# Reading an antibody interface with UPF0250 protein E2O56_02265

The target, UPF0250 protein E2O56_02265 from Pseudomonadota: MSKQESVFEFPCEFPIKVVGKAAPSFQTTIMDIVRRHVPDLTEDSVRSTGSKKGKFVSLTITIVATGREQLDSIYRDLSSCDSVLMAL

The starting binder, an antibody's heavy and light variable domains: VH: QVQLEQSGAEVKKPGSSVKVSCKASGPSALNYWISWVRQAPGQGLEWMGRILPIIDKTNYAQKFQGRVTFTADKSTATSYMELRSLKSEDTAVYYCARDGFPEGGGDGEVWGLGTTVTVSS VL: DIVMTQSPLSLPVIPGEPASISCRSSQSLVNSDGDNILDWYLQKPGQSPQLLIYLASDRVSGVPDRFSGSGSGTDFTLTISRVEAEDVGVYYCLQSLPKSDPTFGGGTKLEIK

The predicted pose of the binder on its target:
């Protein structure tokens, strides 16, 4: 682990927001990525919002984050996914 | 709505450092990337890198790797850009911008007004 | 880095006339989903840049429909169907492909004749 003092105290509730094009498989794809690092992720953890024109979807996935390395791994995997237009 | 307030203009000597602040107001911006972009007088825009404040994750443009550091103070929702070993060609307006997605229901991109940094002997 | 080349550098226009700005990239901006990761910005005199067009052709809400983006791959165009006085400023294209640092084009200054 980094020896630097963490600004976050873990475990903590952490909302991950992911934007992509509206497609039937988008939510499943993103949930599979996050579940690699959050094995007890449930459907109750996810909120979905469509854009005004319906072309895009925003997912908010609220997890109980256990450490900085976990979050970094999730964001790295989301950034490697071409279906992800933005991970916030 | 989110607004980004940047620190005031600075005049610096070559070889010194500058630290520009960017404070977000309004709803939490800690989960959003803050990008840094500069513009030399009469020139175009140049991306310097970004920080995700909530986890201190940074991406630095290769041109600035090793010379720039981004940090964030989560308690004040303030991001910082420190540029070291200043040269005259670093004279520019430095912008911070919160990344956003235009169709994201209030998650649009937001820019600060810019901070003028002048490097002169 | 992906080099973004804009033309023309300066574009004087008579109000009410159309304008067209070109942006070319040194490599394809298409991601694996077929989206063109190319944005258009306007910087009005004395202001911060503002996003007009994203994904090559999608207009930001509130941007007038006289602005349109087109093109794909390496060749992109921003078109203004009828230039108004408020459209003056410098236009920049930006690529943001995940594998490279984002890079701006050199800018096109739109001005009224």
């Amino acid at each position: 682990m980094s020896k630097q003092e963490s600004v976050f105290e873990f475990p903590c509730e952490f909302p991950i927001k992911v934007v992509g094009k509206a497609a039937p498989s988008f939510q499943t794809t993103i949930m599979d990525i996050v579940r690699r690092h959050v094995p007890d992720l449930t459907e109750d953890s996810v909120r979905s919002t469509g854009s005004k024109k319906g072309k895009f979807v925003s997912l908010t996935i609220t997890i109980v984050a256990t450490g900085r390395e976990q979050l970094d791994s999730i964001y790295r995997d989301l950034s490697s996914c071409d279906s992800v237009l933005m991970a916030l | 709505q989110v607004q980004l307030e940047q620190s005031g203009a600075e005049v610096k000597k070559p070889g010194s450092s500058v630290k520009v602040s960017c404070k977000a107001s309004g709803p939490s911006a800690l989960n959003y990337w803050i990008s840094w972009v500069r513009q030399a007088p009469g020139q175009g825009l140049e991306w310097m890198g970004r920080i995700l404040p909530i986890i201190d994750k940074t991406n630095y443009a290769q041109k600035f790797q090793g010379r720039v550091t981004f940090t964030a103070d989560k308690s004040t929702a303030t991001s910082y850009m420190e540029l070291r070993s200043l040269k005259s060609e670093d004279t520019a307006v430095y912008y911070c911008a919160r990344d956003g997605f235009p169709e994201g229901g209030g998650d649009g991109e937001v820019w600060g007004l810019g901070t003028t940094v002048t490097v002169s002997s | 880095d992906i080099v973004m080349t804009q033309s023309p550098l300066s574009l004087p226009v008579i109000p009410g006339e159309p304008a067209s700005i070109s942006c070319r990239s040194s490599q394809s901006l298409v991601n694996s989903d077929g989206d063109n990761i190319l944005d258009w910005y306007l910087q009005k005199p004395g202001q911060s840049p503002q996003l007009l067009i994203y994904l090559a052709s999608d207009r930001v809400s509130g941007v007038p429909d006289r602005f349109s983006g087109s093109g794909s791959g390496t060749d992109f165009t921003l078109t203004i169907s009828r230039v108004e006085a408020e459209d003056v400023g410098v236009y920049y294209c930006l690529q943001s492909l995940p594998k490279s640092d984002p890079t701006f084009g050199g800018g096109t200054k739109l001005e009224i004749k």

The starting antibody covered parts of the target's helices and strands. Its second heavy loop, CDR-H2, lay along the helix carrying Arg68, Leu71, Asp72 and Tyr75, while CDR-H1 met Pro15 and Leu88. CDR-H3 rested on a hydrophobic strand surface formed by Val19, Phe56, Leu85 and Met86. The light chain shared that surface and reached a polar rim that included Lys21, Lys55 and Asp82.

Every structure and binding effect described here was predicted by computer, and none was measured at the bench. Antibody residues are labelled heavy or light and numbered sequentially along each chain, while unlabelled residues belong to the target. Each mutant was built on and compared with the baseline, the best design up to that point.

## The strand surface and its borders

Heavy Y32D, in CDR-H1, was predicted to be harmful. The tyrosine had rested against Leu88 at the end of the target chain, and with aspartate in its place the antibody could not be positioned reliably. A short, charged side chain probably made a poor partner for a leucine that had been covered by an aromatic ring.

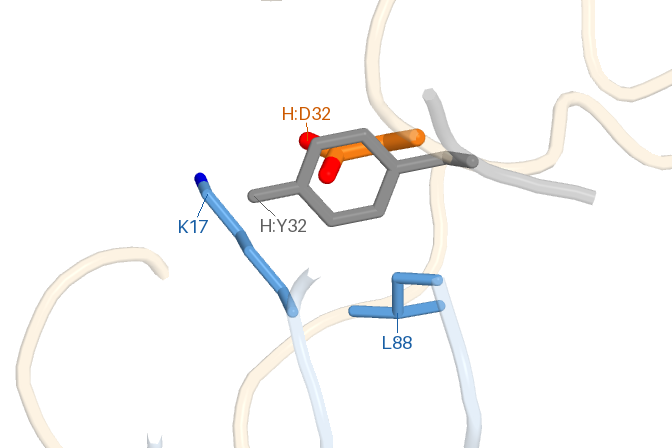
Heavy Y32D is shown with the old side chain in gray, the new one in orange, and target Lys17 and Leu88 in blue. In every panel, a dashed line is a polar contact in that particular model; a bond that most other predictions lack is treated as absent in the text.

In CDR-L1, light N31R scored below the baseline. The asparagine had only grazed Asp82, and a positive charge might have seemed a natural match for that acid. Yet the mutant gave no dependable model of the complex. Arginine may have been too long for the space, although the faint original contact did not settle the matter.

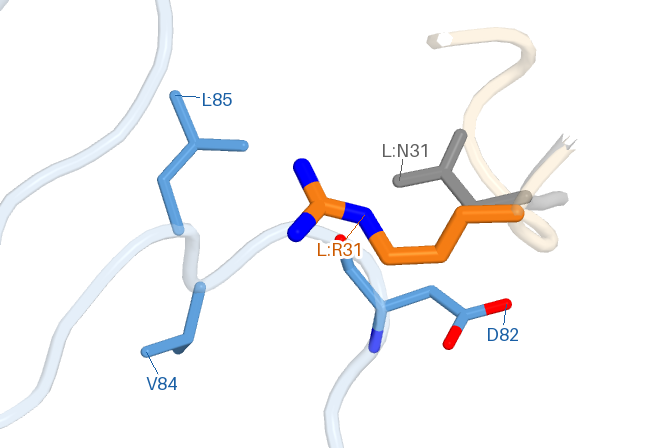
Light N31R is overlaid on the baseline complex beside target Asp82, Val84 and Leu85.

The CDR-H3 swap heavy F101I was predicted to be harmful. Phenylalanine had spanned Val19, Phe56, Leu85 and Met86, whereas the isoleucine mutant had no clear binding arrangement. Both side chains are hydrophobic, so the difference likely lay in size and shape: a broad, flat ring can cover a surface that a compact, branched group cannot.

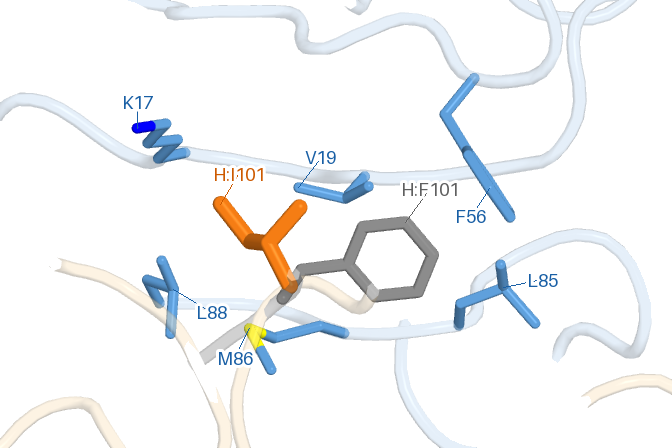
Heavy F101I appears among target Lys17, Val19, Phe56, Leu85, Met86 and Leu88.

Light Y54L, a framework swap, was predicted to be harmless, and without a gain it was not kept. Leucine leaned on Phe56 as the tyrosine had, suggesting that this contact needed a nonpolar surface but not necessarily a ring. Among the changes elsewhere, heavy Ile55 picked up Tyr75 and heavy Lys74 let go of Phe8.

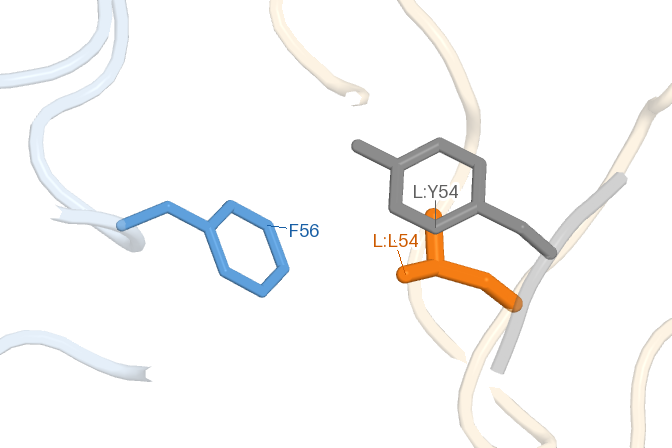
Light Y54L is drawn next to target Phe56.

## The helix face and the polar rim

Heavy I55N, in CDR-H2, scored below the baseline. Isoleucine had sat against Leu71 while its backbone formed a hydrogen bond with Arg68. With asparagine, the antibody's placement became uncertain. Asparagine offers the same backbone groups, so the likelier cost was putting a polar amide against a greasy part of the helix.

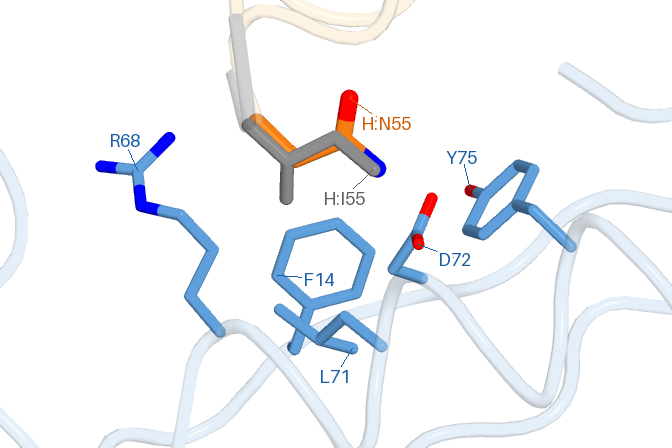
Heavy I55N is superimposed on the baseline complex near target Phe14, Arg68, Leu71, Asp72 and Tyr75.

Reversing a charge in CDR-L2 with light R59E left the design about level with the baseline. Arginine had scarcely reached Lys53, and glutamate formed a salt bridge with it. However, the antibody also shifted, bringing heavy Asn31 against Leu88 and breaking the salt bridge between heavy Lys57 and Asp72. The gains and losses may have cancelled, and the swap was set aside.

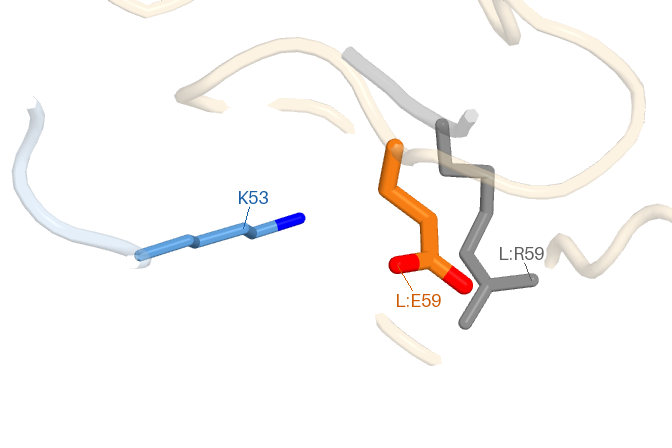
Light R59E is shown with target Lys53.

One position earlier, light D58Q was predicted to be harmful. Aspartate had lain against Lys55 and formed a salt bridge with it, while the mutant yielded no trustworthy complex. Glutamine can make hydrogen bonds but is neutral and longer, so the result suggested that this charge pair mattered.

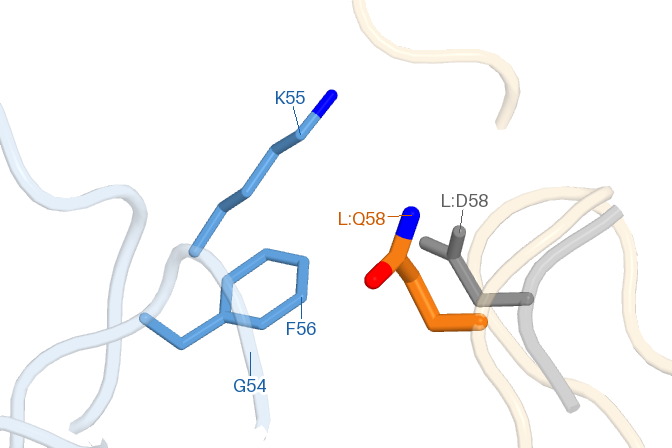
Light D58Q appears alongside target Gly54, Lys55 and Phe56.

Back in CDR-L1, light N31H scored below the baseline. Asparagine's glancing contact with Asp82 gave way to a model too uncertain to interpret. Histidine and arginine are both bulkier than asparagine, so their shared outcome pointed to limited room, or to a role for asparagine in shaping the loop.

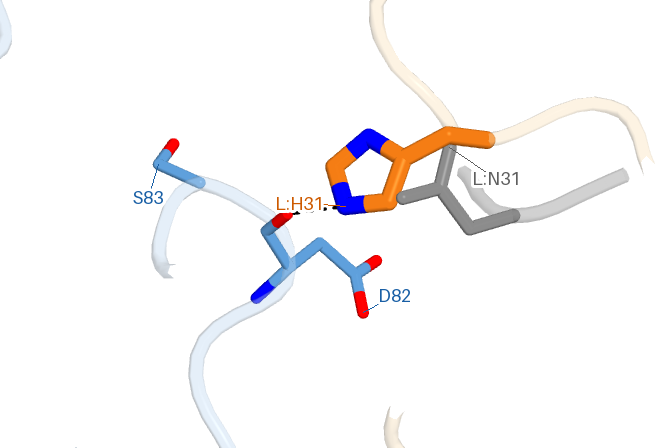
Light N31H is drawn with target Asp82 and Ser83.

## The heavy loops over strands and helix

Heavy E103L, in CDR-H3, was predicted to be harmful. Glutamate had lain along Ser51 and Phe56 without a salt bridge, yet the similarly sized leucine left the complex poorly defined. Those contacts did not explain the drop. Perhaps the position was partly exposed to water and suited a polar tip.

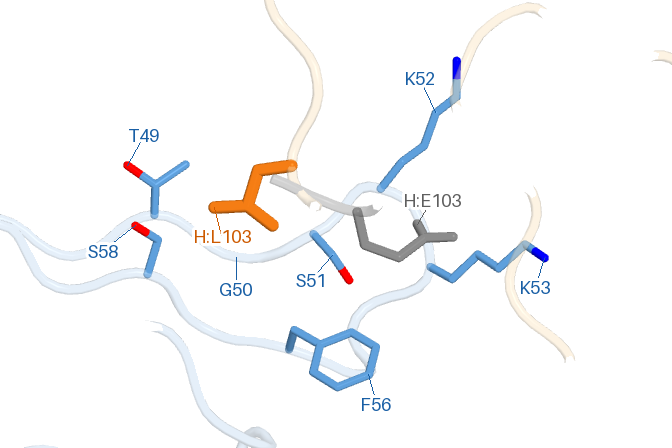
Heavy E103L is shown near target Thr49 through Lys53, Phe56 and Ser58.

Shortening a CDR-H2 side chain with heavy L52V gave a mutant that scored below the baseline. Leucine had pressed against Tyr75 on the helix, and no reliable arrangement emerged with valine. Being one carbon smaller and branched closer to the backbone, valine may have been unable to reach the ring.

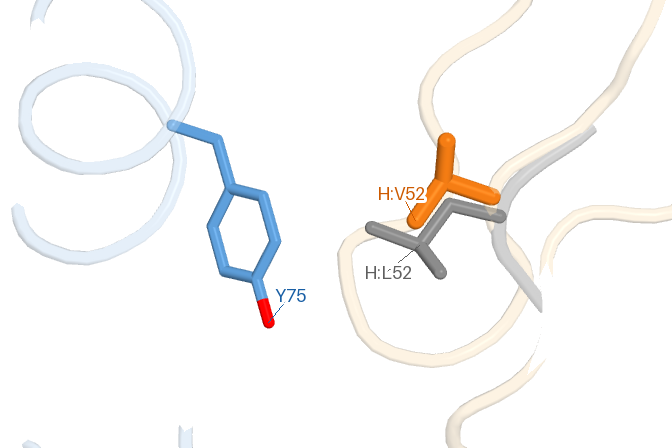
Heavy L52V is laid over the baseline complex beside target Tyr75.

Heavy G104F, in CDR-H3, scored far above the baseline and was carried forward. Glycine had made only a passing contact with Lys17. Phenylalanine settled against Val19, Thr49, Gly50, Ser51, Phe56, Val57 and Ser58, and elsewhere light Asn31 drew closer to Asp82. The large gain probably came from covering strand surface that glycine had left open. The new ring also shared Val19 and Phe56 with heavy Phe101, extending an existing hydrophobic patch.

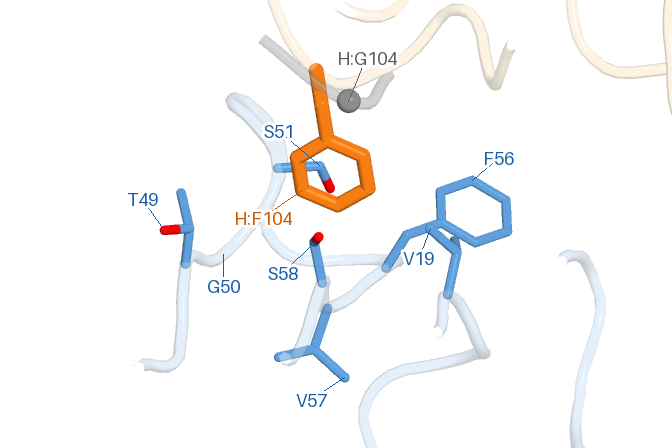
Heavy G104F appears with target Val19, Thr49, Gly50, Ser51, Phe56, Val57 and Ser58.

On that background, heavy N31R in CDR-H1 was predicted to be helpful and joined the baseline. The asparagine, hydrogen-bonded to the backbone of Pro15 in the starting design, by now only brushed Pro15 and Leu88. Arginine lay firmly against Pro15 without forming a salt bridge, so its long hydrocarbon stem may have counted for more than its charge. Heavy Ile55 also gained contact with Phe8, while heavy Glu103 and heavy Asp107 lost their packing against Ser51 and Lys17, respectively.

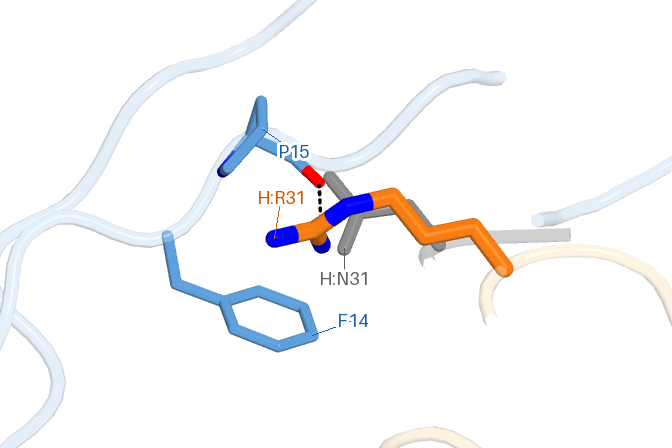
Heavy N31R is drawn beside target Phe14 and Pro15.

Heavy G100L, in CDR-H3, was predicted to be harmless but no better, and the baseline stood. Leucine only skimmed Met86, just as glycine had. Heavy Trp33 and heavy Leu52 gained packing against Leu88, but the salt bridges to Asp72 and Lys17 disappeared. Added bulk seemed to offer little when the new side chain found no surface to cover.

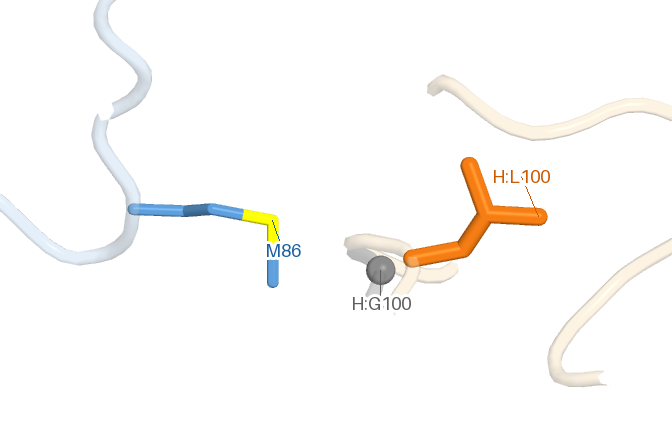
Heavy G100L is shown with target Met86.

In CDR-H2, heavy I54T scored about the same as the baseline and was not retained. Isoleucine had touched both Phe8 and Phe14, whereas the smaller threonine kept only Phe14. Heavy Arg31 also lost Pro15, and heavy Lys57 lost its bridge to Asp72. New packing of heavy Trp33 and heavy Leu52 against Leu88 may have made up the difference.

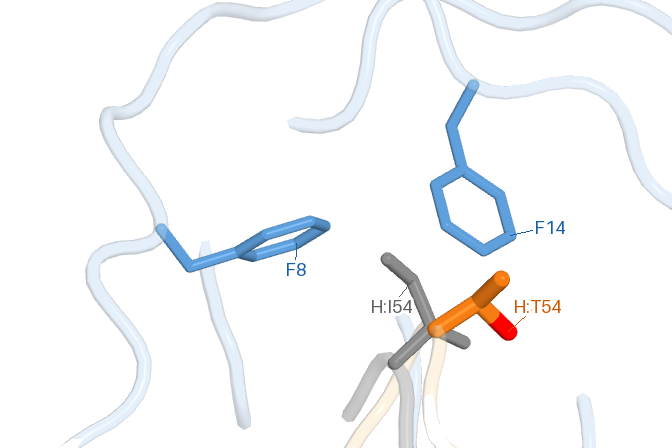
Heavy I54T appears next to target Phe8 and Phe14.

## The charges at Asp82, Lys21 and Asp72

Light S32D, in CDR-L1, was predicted to be harmful. Serine had hydrogen-bonded to Asp82 through both its backbone and its side chain. Aspartate kept the backbone bond and stayed in contact, but replaced the hydroxyl with a negative charge close to the target's own. The lost bond and the repulsion likely outweighed new packing between light Asp33 and Ser83.

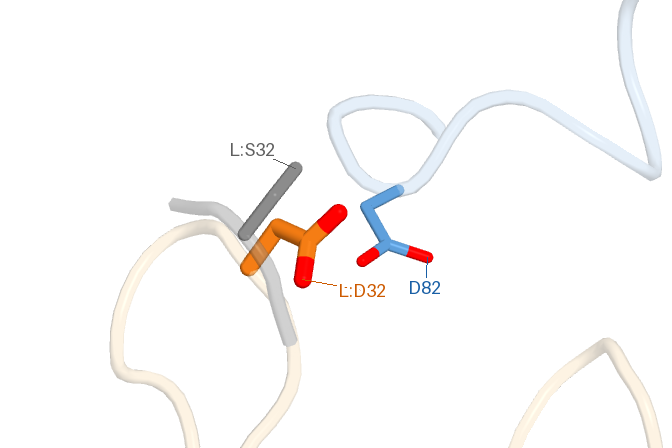
Light S32D is drawn with target Asp82.

Further along that loop, light D35V scored above the baseline and was kept. Aspartate had both touched Lys21 and formed a salt bridge with it, and valine preserved only the packing. Lysine has a long nonpolar stem, and an exposed salt bridge may barely repay the cost of displacing water, so valine could have been the better neighbour. Changes elsewhere may also have contributed: heavy Lys57 met Arg76 and heavy Glu103 regained Ser51, although other contacts lapsed, including that of light Leu55 with Leu85.

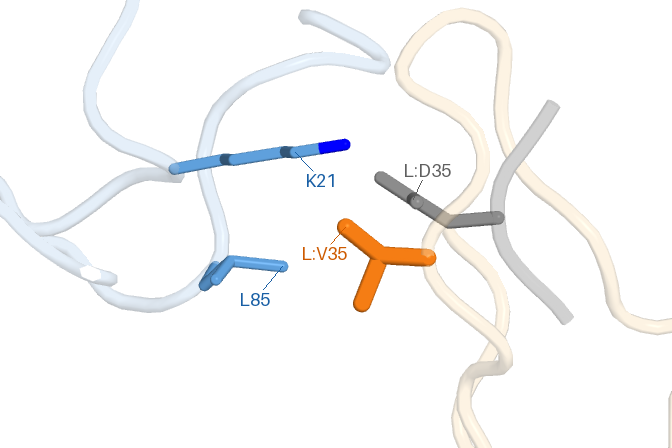
Light D35V is shown beside target Lys21 and Leu85.

Heavy K57N, in CDR-H2, was predicted to be harmless, and the baseline stayed as it was. Lysine had formed a salt bridge with Asp72 and stretched across Tyr75 and Arg76, while asparagine hardly reached Asp72 and Tyr75. Giving up so much contact with so little effect suggested that the lysine had added little to predicted binding.

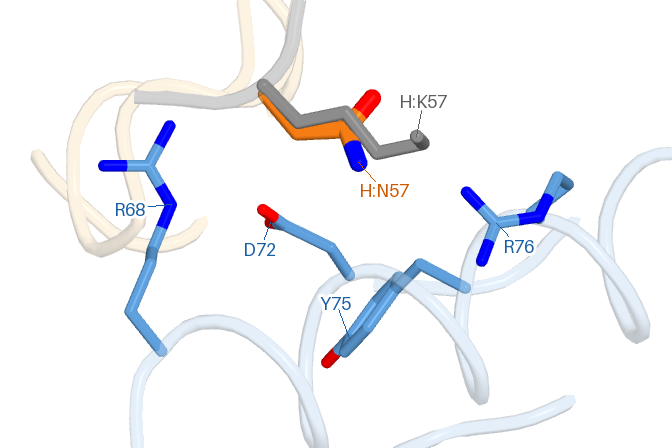
Heavy K57N appears with target Arg68, Asp72, Tyr75 and Arg76.

## The interface as a whole

The best design combined heavy G104F, heavy N31R and light D35V. It scored far above the starting antibody, and its interface was modelled with confidence.

Its sequence: VH: QVQLEQSGAEVKKPGSSVKVSCKASGPSALRYWISWVRQAPGQGLEWMGRILPIIDKTNYAQKFQGRVTFTADKSTATSYMELRSLKSEDTAVYYCARDGFPEFGGDGEVWGLGTTVTVSS VL: DIVMTQSPLSLPVIPGEPASISCRSSQSLVNSDGVNILDWYLQKPGQSPQLLIYLASDRVSGVPDRFSGSGSGTDFTLTISRVEAEDVGVYYCLQSLPKSDPTFGGGTKLEIK

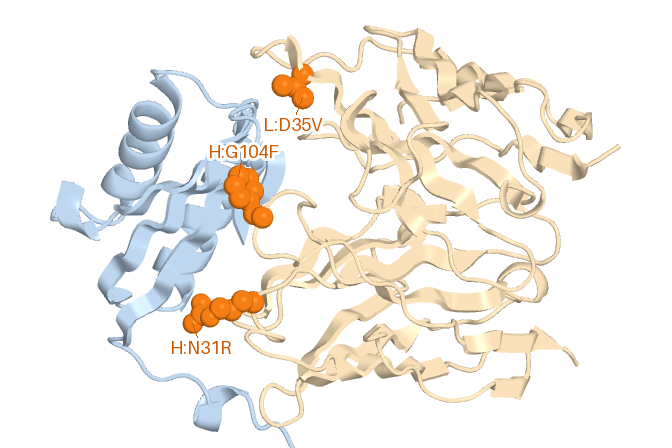
The whole final complex is shown with the target in pale blue, the antibody in pale orange, and side chains that differ from the start as orange spheres.

Above all, the predictions favored broad aromatic side chains at heavy 101 and heavy 104, covering the strand surface around Val19 and Phe56. Around that core they favored tyrosine at heavy 32 against Leu88, leucine's reach at heavy 52 against Tyr75, a hydrophobic side chain at heavy 55 against Leu71, and a long arginine at heavy 31 along Pro15.

At the rim, the preferred chemistry depended on the partner. The models favored an acid at light 58 for Lys55, but a small hydrophobic side chain at light 35 for Lys21. Near Asp82 they preferred small, neutral polar residues, namely asparagine at light 31 and serine at light 32. Light 54, light 59, heavy 54, heavy 57 and heavy 100 each tolerated the one swap tried.

The predictions argued against shrinking the side chains at heavy 52 and heavy 101, putting small polar groups at heavy 32 or heavy 55, and trading the glutamate at heavy 103 for leucine. On the light chain, they argued against neutralizing light 58, enlarging light 31, or placing an acid at light 32 opposite the target's Asp82.